Tuning an antibody Fv against acyl carrier protein

The target, acyl carrier protein: MNDYLNELTLLFQEVLENEDINLTEETNANDIDEWDSINHIYLVVEIEKKFNIKFSSSQILEWKNVGDIITSIKEKMK

The starting Fv: VH: QVQLQESGPGLVKPSQTLSLTCSFSGFSGPPDSVNIGWIRQPSGKGLEWLAHIGKGGKTDYNPSLKSRLTISKDTSKNQVSLKITSVTAADTAVYFCAHLHSHFLTFQYWGQGTLVTVSS VL: DIQMTQSTSSLSASVGDRVTITCRASQSISNYFNWYQQKPGKAVKLLIYYASYLVSGVPSRFSGSGSGTDYTLTISSLQQEDFATYFCQQGYSVPITFGQGTKLEIK

Co-folded model of the target and the binder:
């Protein structure tokens, strides 16, 4: 388990106000009721701030699950 | 489909308590997770936030009105209620309930509003 | 408390015009800023959140820009259905505050 999954779990819990969230790389928006289209953008904003990175619009649209988000973070931070 | 609908008395006499109810439906997930806020608009004027209530009954109130406001929820009925005590003519307004994304304080879905007139 | 100021209370424009509506916050609000549309007899509609993100289903002629204290709503080609009052709102802190509104009149 890498530290990105743990950091994203805490971030999701804060932004979505749900302390019961436990992410896996397979987790997607259908698994979390609070993860709607507006909160998706707010999650992106907070992830960009936390890691000091910026995602492209095409990256955000391609994400199917948390694993894809982690991959994008790693790509931007290399 | 997300829907919100306000219900109120229409006419209230000065010094009485104004009671409003917001009925909501169409959210995916537990009713307790739905954040609902109240906003009012006096005729020809701007919007004023009053209060909101969220998960676990957590509340925030507009400090200028806090002594007169009570917001509560009944998750078994999918309802949020607002009470305003000791009303005056200044409380005449259209009252809206709306769904709030509380982390960034964004009101996505609004009801149609209900007019409340305070008159003797 | 953060005051939101829309310096123009009423604006007249013709169908097809490019229209801008401005809003200023009394302090920096870091793009925690939303635009709403209110039409008579209709529910208030969120148009833009986080300064520049368009709500799904809102026409692409609407856009938002700005940062810090100064924010702008733009309608690139005004349509008949865009006659409404537009409100800005800060989401940075409680108490939540709105601008006074800008009424867009089509002439």
């Amino acid at each position: 388990m890498n530290d990105y999954l743990n950091e994203l779990t805490l971030l999701f819990q804060e932004v979505l106000e749900n302390e019961d969230i436990n992410l896996t790389e397979e987790t997607n928006a259908n698994d979390i009721d609070e993860w709607d289209s507006i909160n998706h953008i707010y999650l992106v904003v907070e992830i960009e701030k936390k890691f000091n990175i910026k995602f492209s619009s095409s990256q955000i649209l391609e994400w199917k699950n948390v694993g894809d988000i982690i991959t994008s973070i790693k790509e931007k931070m290399k | 489909q997300v829907q919100l609908q306000e219900s109120g008395p229409g006419l209230v006499k000065p010094s009485q308590t104004l009671s409003l109810t917001c009925s909501f439906s169409g959210f995916s997930g537990p009713p307790d997770s739905v954040n609902i806020g109240w906003i009012r608009q006096p005729s020809g004027k701007g919007l004023e936030w009053l209060a909101h209530i969220g998960k676990g009954g957590k509340t925030d109130y507009n400090p200028s009105l806090k002594s007169r406001l009570t917001i509560s929820k009944d998750t078994s009925k999918n309802q949020v209620s607002l009470k305003i005590t000791s009303v005056t003519a200044a409380d005449t307004a259209v009252y809206f309930c709306a769904h709030l994304h509380s982390h960034f304080l964004t009101f996505q879905y609004w009801g149609q509003g209900t007019l409340v007139t305070v008159s003797s | 408390d953060i005051q939101m100021t829309q310096s123009t209370s009423s604006l007249s424009a013709s169908v097809g015009d490019r229209v801008t509506i401005t809003c200023r916050a009394s302090q920096s609000i870091s793009n925690y800023f939303n635009w709403y549309q209110q039409k008579p007899g209709k529910a208030v509609k969120l148009l833009i959140y986080y300064a520049s993100y368009l709500v799904s289903g809102v026409p692409s002629r609407f856009s938002g820009s700005g940062s810090g204290t100064d924010y702008t709503l733009t309608i690139s080609s005004l349509q008949q259905e865009d006659f409404a009052t537009y409100f800005c709102q800060q989401g940075y802190s409680v108490p939540i505050t709105f601008g006074q509104g800008t009424k867009l009149e089509i002439k």

The site combines a largely hydrophobic helical face (I38, I41, Y42, V45) with acidic residues including E14, E17, E19, D36 and E46. Binder residues are marked VH or VL and numbered sequentially along each chain; unmarked residues are the target's. All structures and binding outcomes here are computed predictions, not measurements.

1. What do VH S102K, VH Q108R and VL Y53F do together? The serine hydrogen-bonds to E17, the glutamine rests against I38, and the tyrosine against I41. Result: the design is predicted to bind worse than the start. The I38 and I41 contacts persist, but the lysine only grazes E17, so the lost hydrogen bond may contribute.

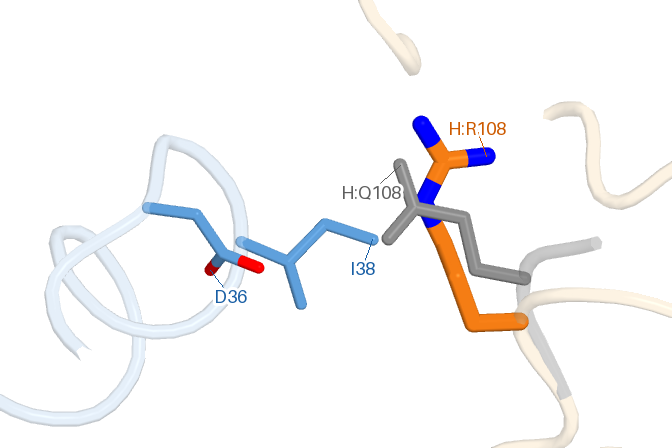
VH Q108R is shown near D36 and I38, with the old side chain gray, the new one orange and target residues blue. Only one of the repeated predictions is pictured each time, with dashes for its possible hydrogen bonds; the discussion ignores those that don't recur across predictions.

2. What about VH S102R, VH H103K and VL Y49I? The serine bonds to E17, the histidine touches E14 and V15, and the framework tyrosine covers I38, I41 and Y42. Result: predicted to bind better, this becomes the best design so far. Arginine lies against E17, lysine forms a salt bridge with E14, and isoleucine keeps the tyrosine's partners. Positive charge in CDR-H3 plausibly suits this acidic patch.

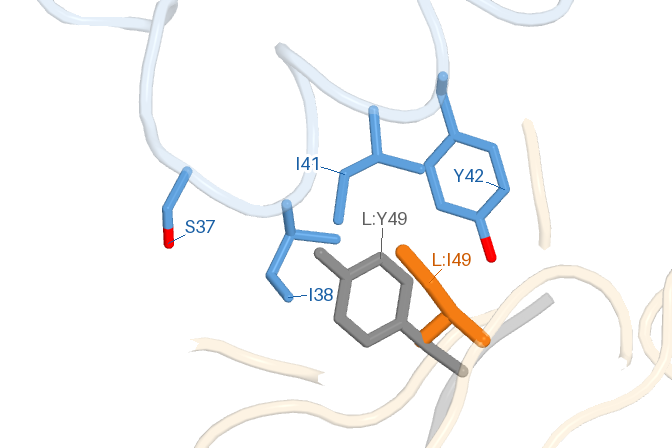
VL Y49I faces target S37, I38, I41 and Y42.

3. How does adding VH S33Y and VH Q108R fare? The CDR-H1 serine hardly reaches E34, while the glutamine contacts I38. Result: binding is less likely, by the model. Tyrosine meets N18 and arginine pairs with D36, but the pose shifts and VL Y32 loses a hydrogen bond to E46, perhaps offsetting those gains.

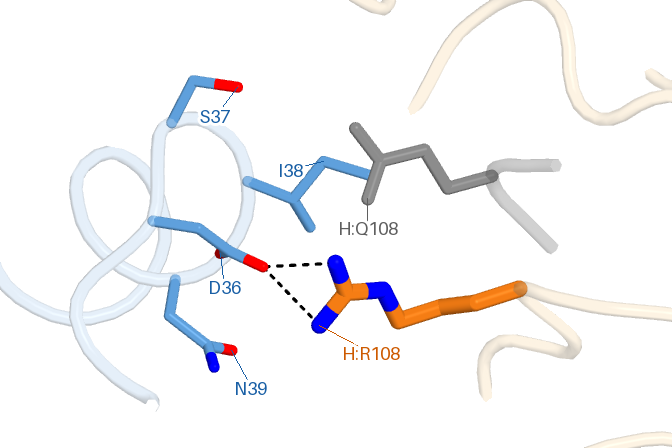
VH Q108R appears with target D36, S37, I38 and N39.

4. And VH G29Q with VH Q108R? The glycine skims D33, and the original glutamine touches I38. Result: predicted binding is about the same, so neither mutation is kept. VH Q29 bonds to the L16 backbone and arginine pairs with D36, while VH H101 loses I38 and N39. Gains and losses may cancel.

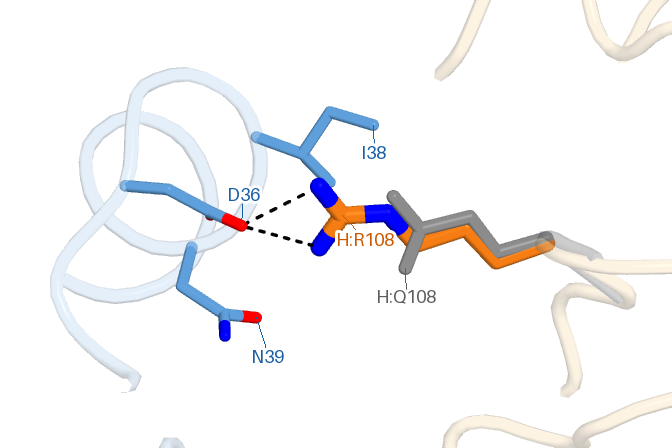
VH Q108R is shown near target D36, I38 and N39, with the old binder overlaid on the new pose.

5. What follows from VH R102K, VH K103L and VL I49Y? Arginine contacts E17, lysine pairs with E14, and isoleucine covers the helical face. Result: this design is predicted to bind far worse. Tyrosine adds a bond to the S37 backbone, but VH K102 scarcely reaches E17, and leucine trades the E14 salt bridge for contact with V15. Poorer charge pairing is one possible cause.

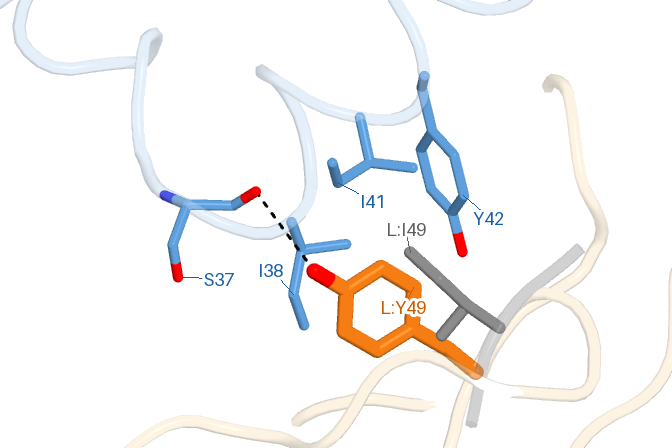
VL I49Y sits beside target S37, I38, I41 and Y42.

6. What if CDR-L2 takes VL Y50G and VL Y53M? The first tyrosine lies against Y42 and V45; the second touches I41 and V45 and hydrogen-bonds to K54. Result: binding is far less likely, by the model. No reliable pose emerges, so new contacts cannot be read. Removing both rings probably strips cover from the hydrophobic face.

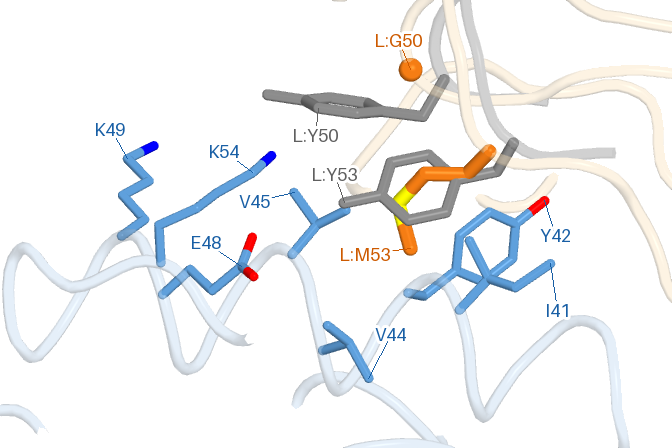
VL Y50G and VL Y53M appear with target residues including I41, Y42, V45 and K54.

7. How do VH L100V and VH Q108R combine? The leucine has no stable target contact, and the glutamine touches I38. Result: the pair is predicted to bind better and is carried forward. Arginine forms a salt bridge with D36, and the pose shifts, bringing CDR-H1 onto D33, E34 and N18. Valine only brushes E17. Since the same bridge appears in designs 3 and 4 without net gain, valine may help indirectly by reseating the loops.

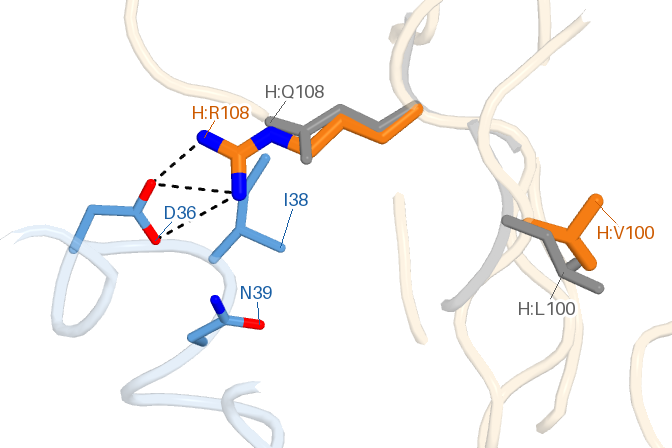
VH Q108R and VH L100V appear with target D36, I38 and N39, with the old binder overlaid on the new pose.

8. What about VH G29A, VH S33G and VH F104L? The glycine backbone bonds to E34, the serine to E19, and the phenylalanine spans Y42, V45 and E46. Result: the model predicts far worse binding. Both hydrogen bonds disappear and leucine misses V45; any of these losses could matter.

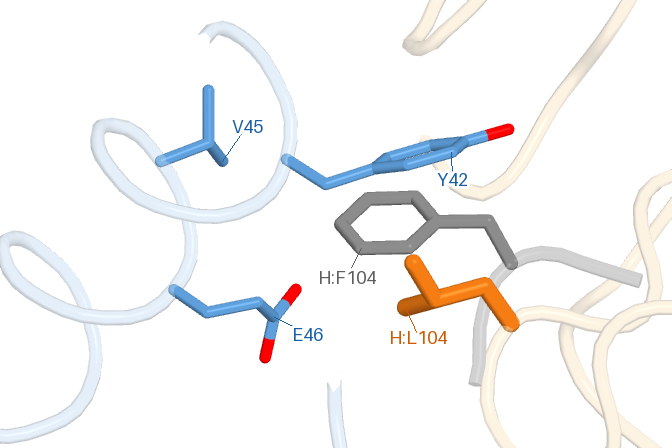
VH F104L faces target Y42, V45 and E46.

9. What do VH P30S and VH V100L change? Proline rests on N18 and D20, while valine grazes E17. Result: this design is far less likely to bind, by the model. Neither replacement holds a target contact, and CDR-H1 loses hydrogen bonds to D33, E34 and E19. The rigid proline, the valine or both may position that loop.

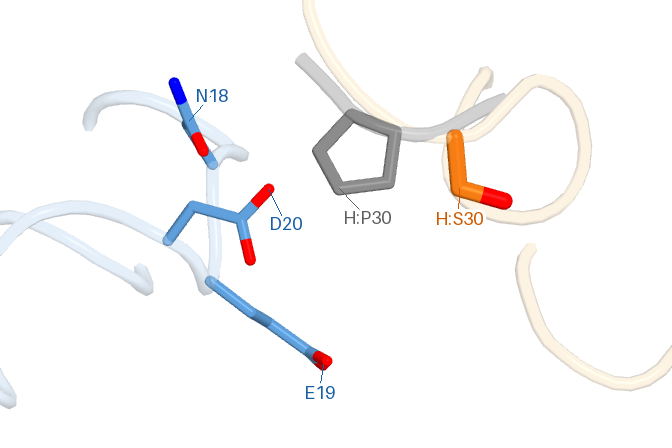
VH P30S is shown near target N18, E19 and D20.

10. How do VH R102Q and VL Y32R fare? The arginine now forms salt bridges with E14 and E19, and the tyrosine hydrogen-bonds to K49. Result: predicted binding is far worse. Glutamine keeps a backbone bond to E17 but neither bridge, and the new arginine sits near positively charged K49, where repulsion is likely.

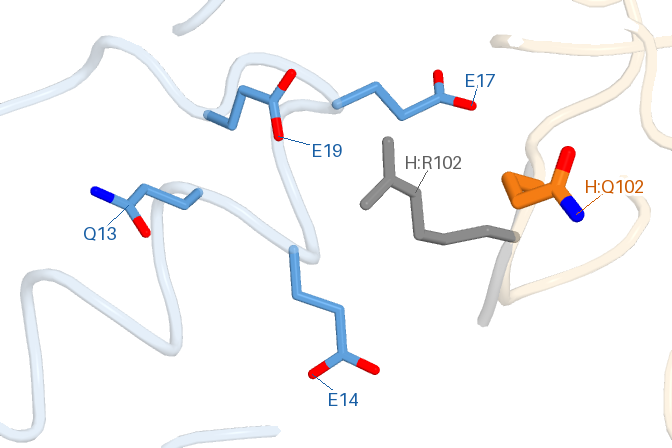
VH R102Q appears among target Q13, E14, E17 and E19.

11. What happens with VH S28T, VH T106E and VL N34I? Serine bonds to D33, threonine bonds to Y42, and asparagine lightly contacts Y42. Result: the design is predicted to bind far worse. Glutamate retains the Y42 bond and isoleucine makes no lasting contact, while CDR-H1 loses its D33 and E34 bonds. That loosening, or extra negative charge near an acidic target, may be responsible.

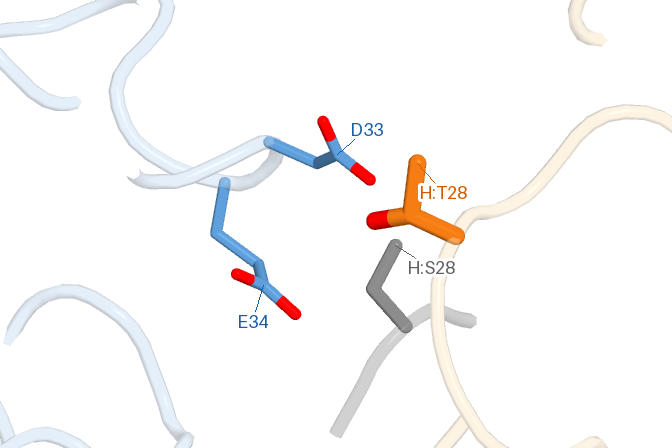
VH S28T sits beside target D33 and E34.

12. What if VH R102S, VH R108Q and VL I49Y restore starting residues? The arginines pair with E14, E19 and D36, and isoleucine covers the helical face. Result: binding becomes far less likely, by the model. Serine bonds to E17 and the other two keep their packing, but the pose shifts. Losing both arginines' salt bridges is a likely cost.

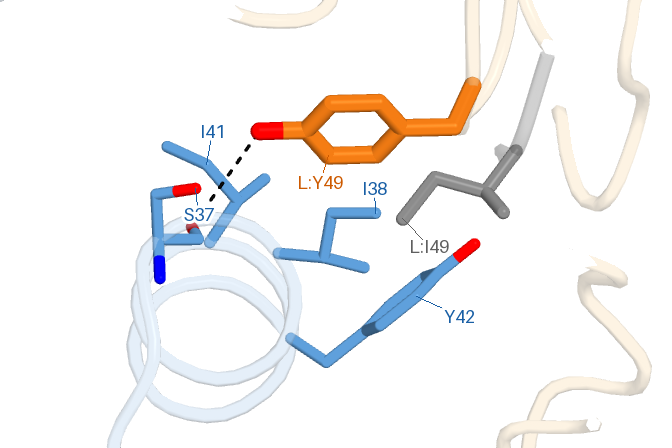
VL I49Y is drawn with target S37, I38, I41 and Y42.

13. What about just VH R102K and VH K103L? Arginine pairs with E14 and E19, and lysine now with E46. Result: predicted binding is essentially unchanged, and the best design so far stays. VH K102 keeps the backbone bond to E17, while leucine nestles against E14, V15 and E46. That packing may compensate for the missing bridges, which seem dispensable in this combination.

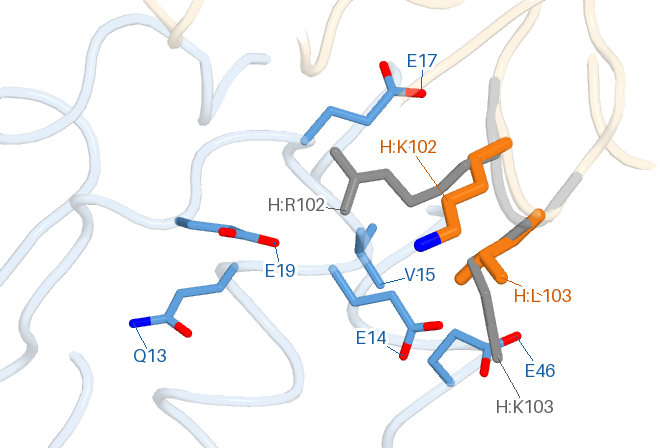
VH R102K and VH K103L appear with target residues including E14, V15, E17, E19 and E46.

14. And VH R102K with VL I49Y? Again arginine pairs with E14 and E19, and isoleucine touches I38, I41 and Y42. Result: this pair is predicted to bind worse. Tyrosine gains the S37 backbone bond, but the arginine's bridges go, this time without a leucine that might compensate. The bulkier tyrosine could also contribute.

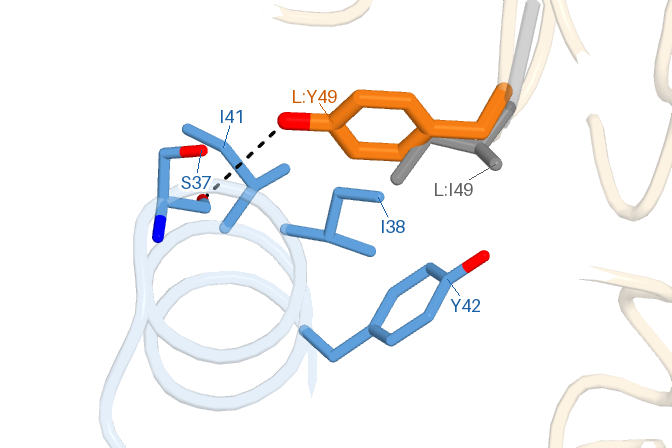
VL I49Y lies near target S37, I38, I41 and Y42.

15. How do VH G29Q, VH S33Y and VL I49Y combine? The glycine backbone bonds to E34, serine bonds to E19, and isoleucine covers the helical face. Result: more likely to bind, by the model, this becomes the best design so far. Glutamine bonds to the L16 backbone and touches N18 and E34. VH Y33 lies along N18, E19 and D20, hydrogen-bonding to D20, and VL Y49 bonds to the S37 backbone. Broader CDR-H1 contact is the likelier explanation, since earlier designs restoring VL Y49 lose ground.

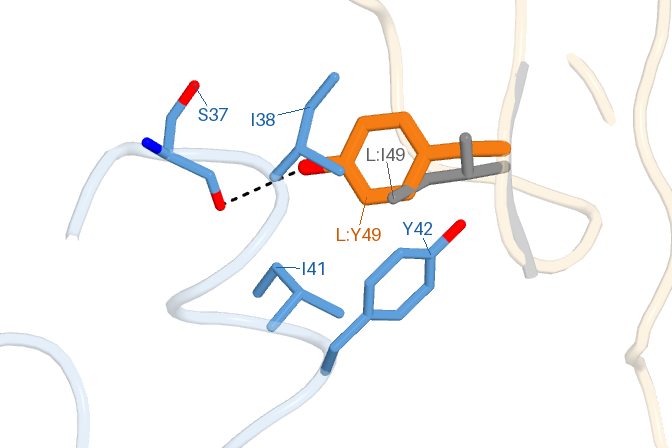
VL I49Y is shown against target S37, I38, I41 and Y42.

16. What do VH N35E, VH F104M and VL Y50F do? Asparagine skims E17, phenylalanine spans Y42, V45 and E46, and tyrosine touches V45. Result: the model predicts far worse binding. Both hydrophobic replacements keep their partners, but glutamate lands near E17, and VH R102 loses its E14 bridge. Repulsion between the acids is a plausible cause.

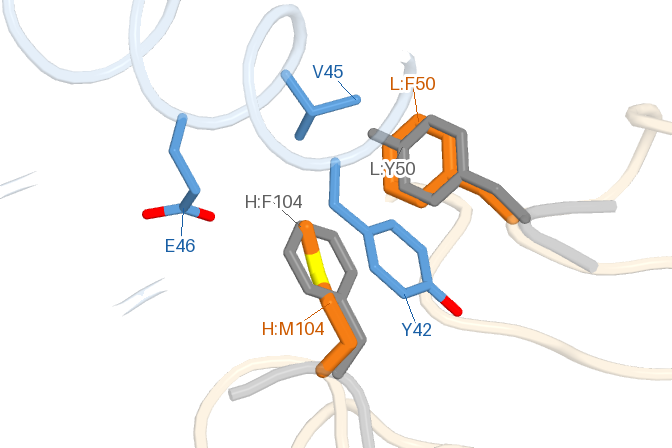
VH F104M and VL Y50F face target Y42, V45 and E46.

17. What about VH P30A, VH R108Y and VL Y49S? Proline now only brushes N18 and D20, arginine pairs with D36, and tyrosine covers I38, I41 and Y42. Result: the design is predicted to bind worse. Alanine holds no contact, VH Y108 merely grazes I38, and serine reaches only Y42, with a hydrogen bond. The lost salt bridge and hydrophobic cover may both count.

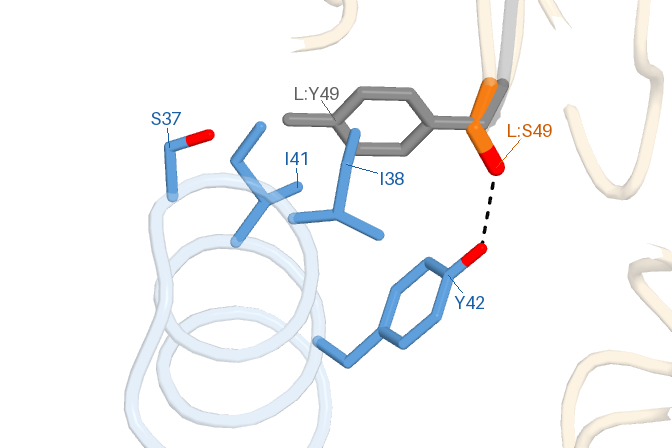
VL Y49S appears with target S37, I38, I41 and Y42.

Design 15 is the best overall, with a confidently modelled interface and far better predicted binding than the start. Its VH carries G29Q, S33Y, L100V, S102R, H103K and Q108R, while VL returns to its starting sequence.

The final Fv: VH: QVQLQESGPGLVKPSQTLSLTCSFSGFSQPPDYVNIGWIRQPSGKGLEWLAHIGKGGKTDYNPSLKSRLTISKDTSKNQVSLKITSVTAADTAVYFCAHVHRKFLTFRYWGQGTLVTVSS VL: DIQMTQSTSSLSASVGDRVTITCRASQSISNYFNWYQQKPGKAVKLLIYYASYLVSGVPSRFSGSGSGTDYTLTISSLQQEDFATYFCQQGYSVPITFGQGTKLEIK

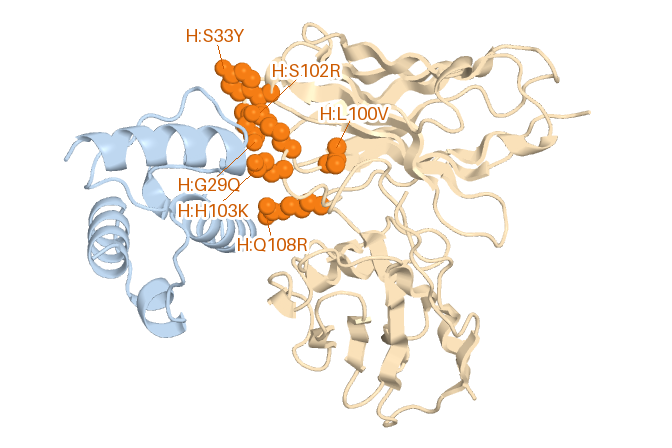
The final complex shows the target in pale blue and the binder in pale orange, with side chains that differ from the start as orange spheres.

For the target's acidic residues, the predictions favor long, positive side chains in CDR-H3: VH R102 toward E14 and E19, and VH R108 toward D36, alongside the compact VH V100. VH K103 pairs with E46, though leucine is tolerated there together with VH K102. In CDR-H1, they favor VH Q29 and VH Y33, which combine packing with hydrogen bonds, with VH P30 retained.

On the helical face, they favor bulky, mostly aromatic cover from VH F104, VL Y50, VL Y53 and either VL Y49 or VL I49. They argue against tiny side chains there, acids near E17 or Y42, and positive charge beside K49. Because every design changes several residues, these preferences belong to combinations: the same mutation can accompany a predicted loss in one setting and a gain in another.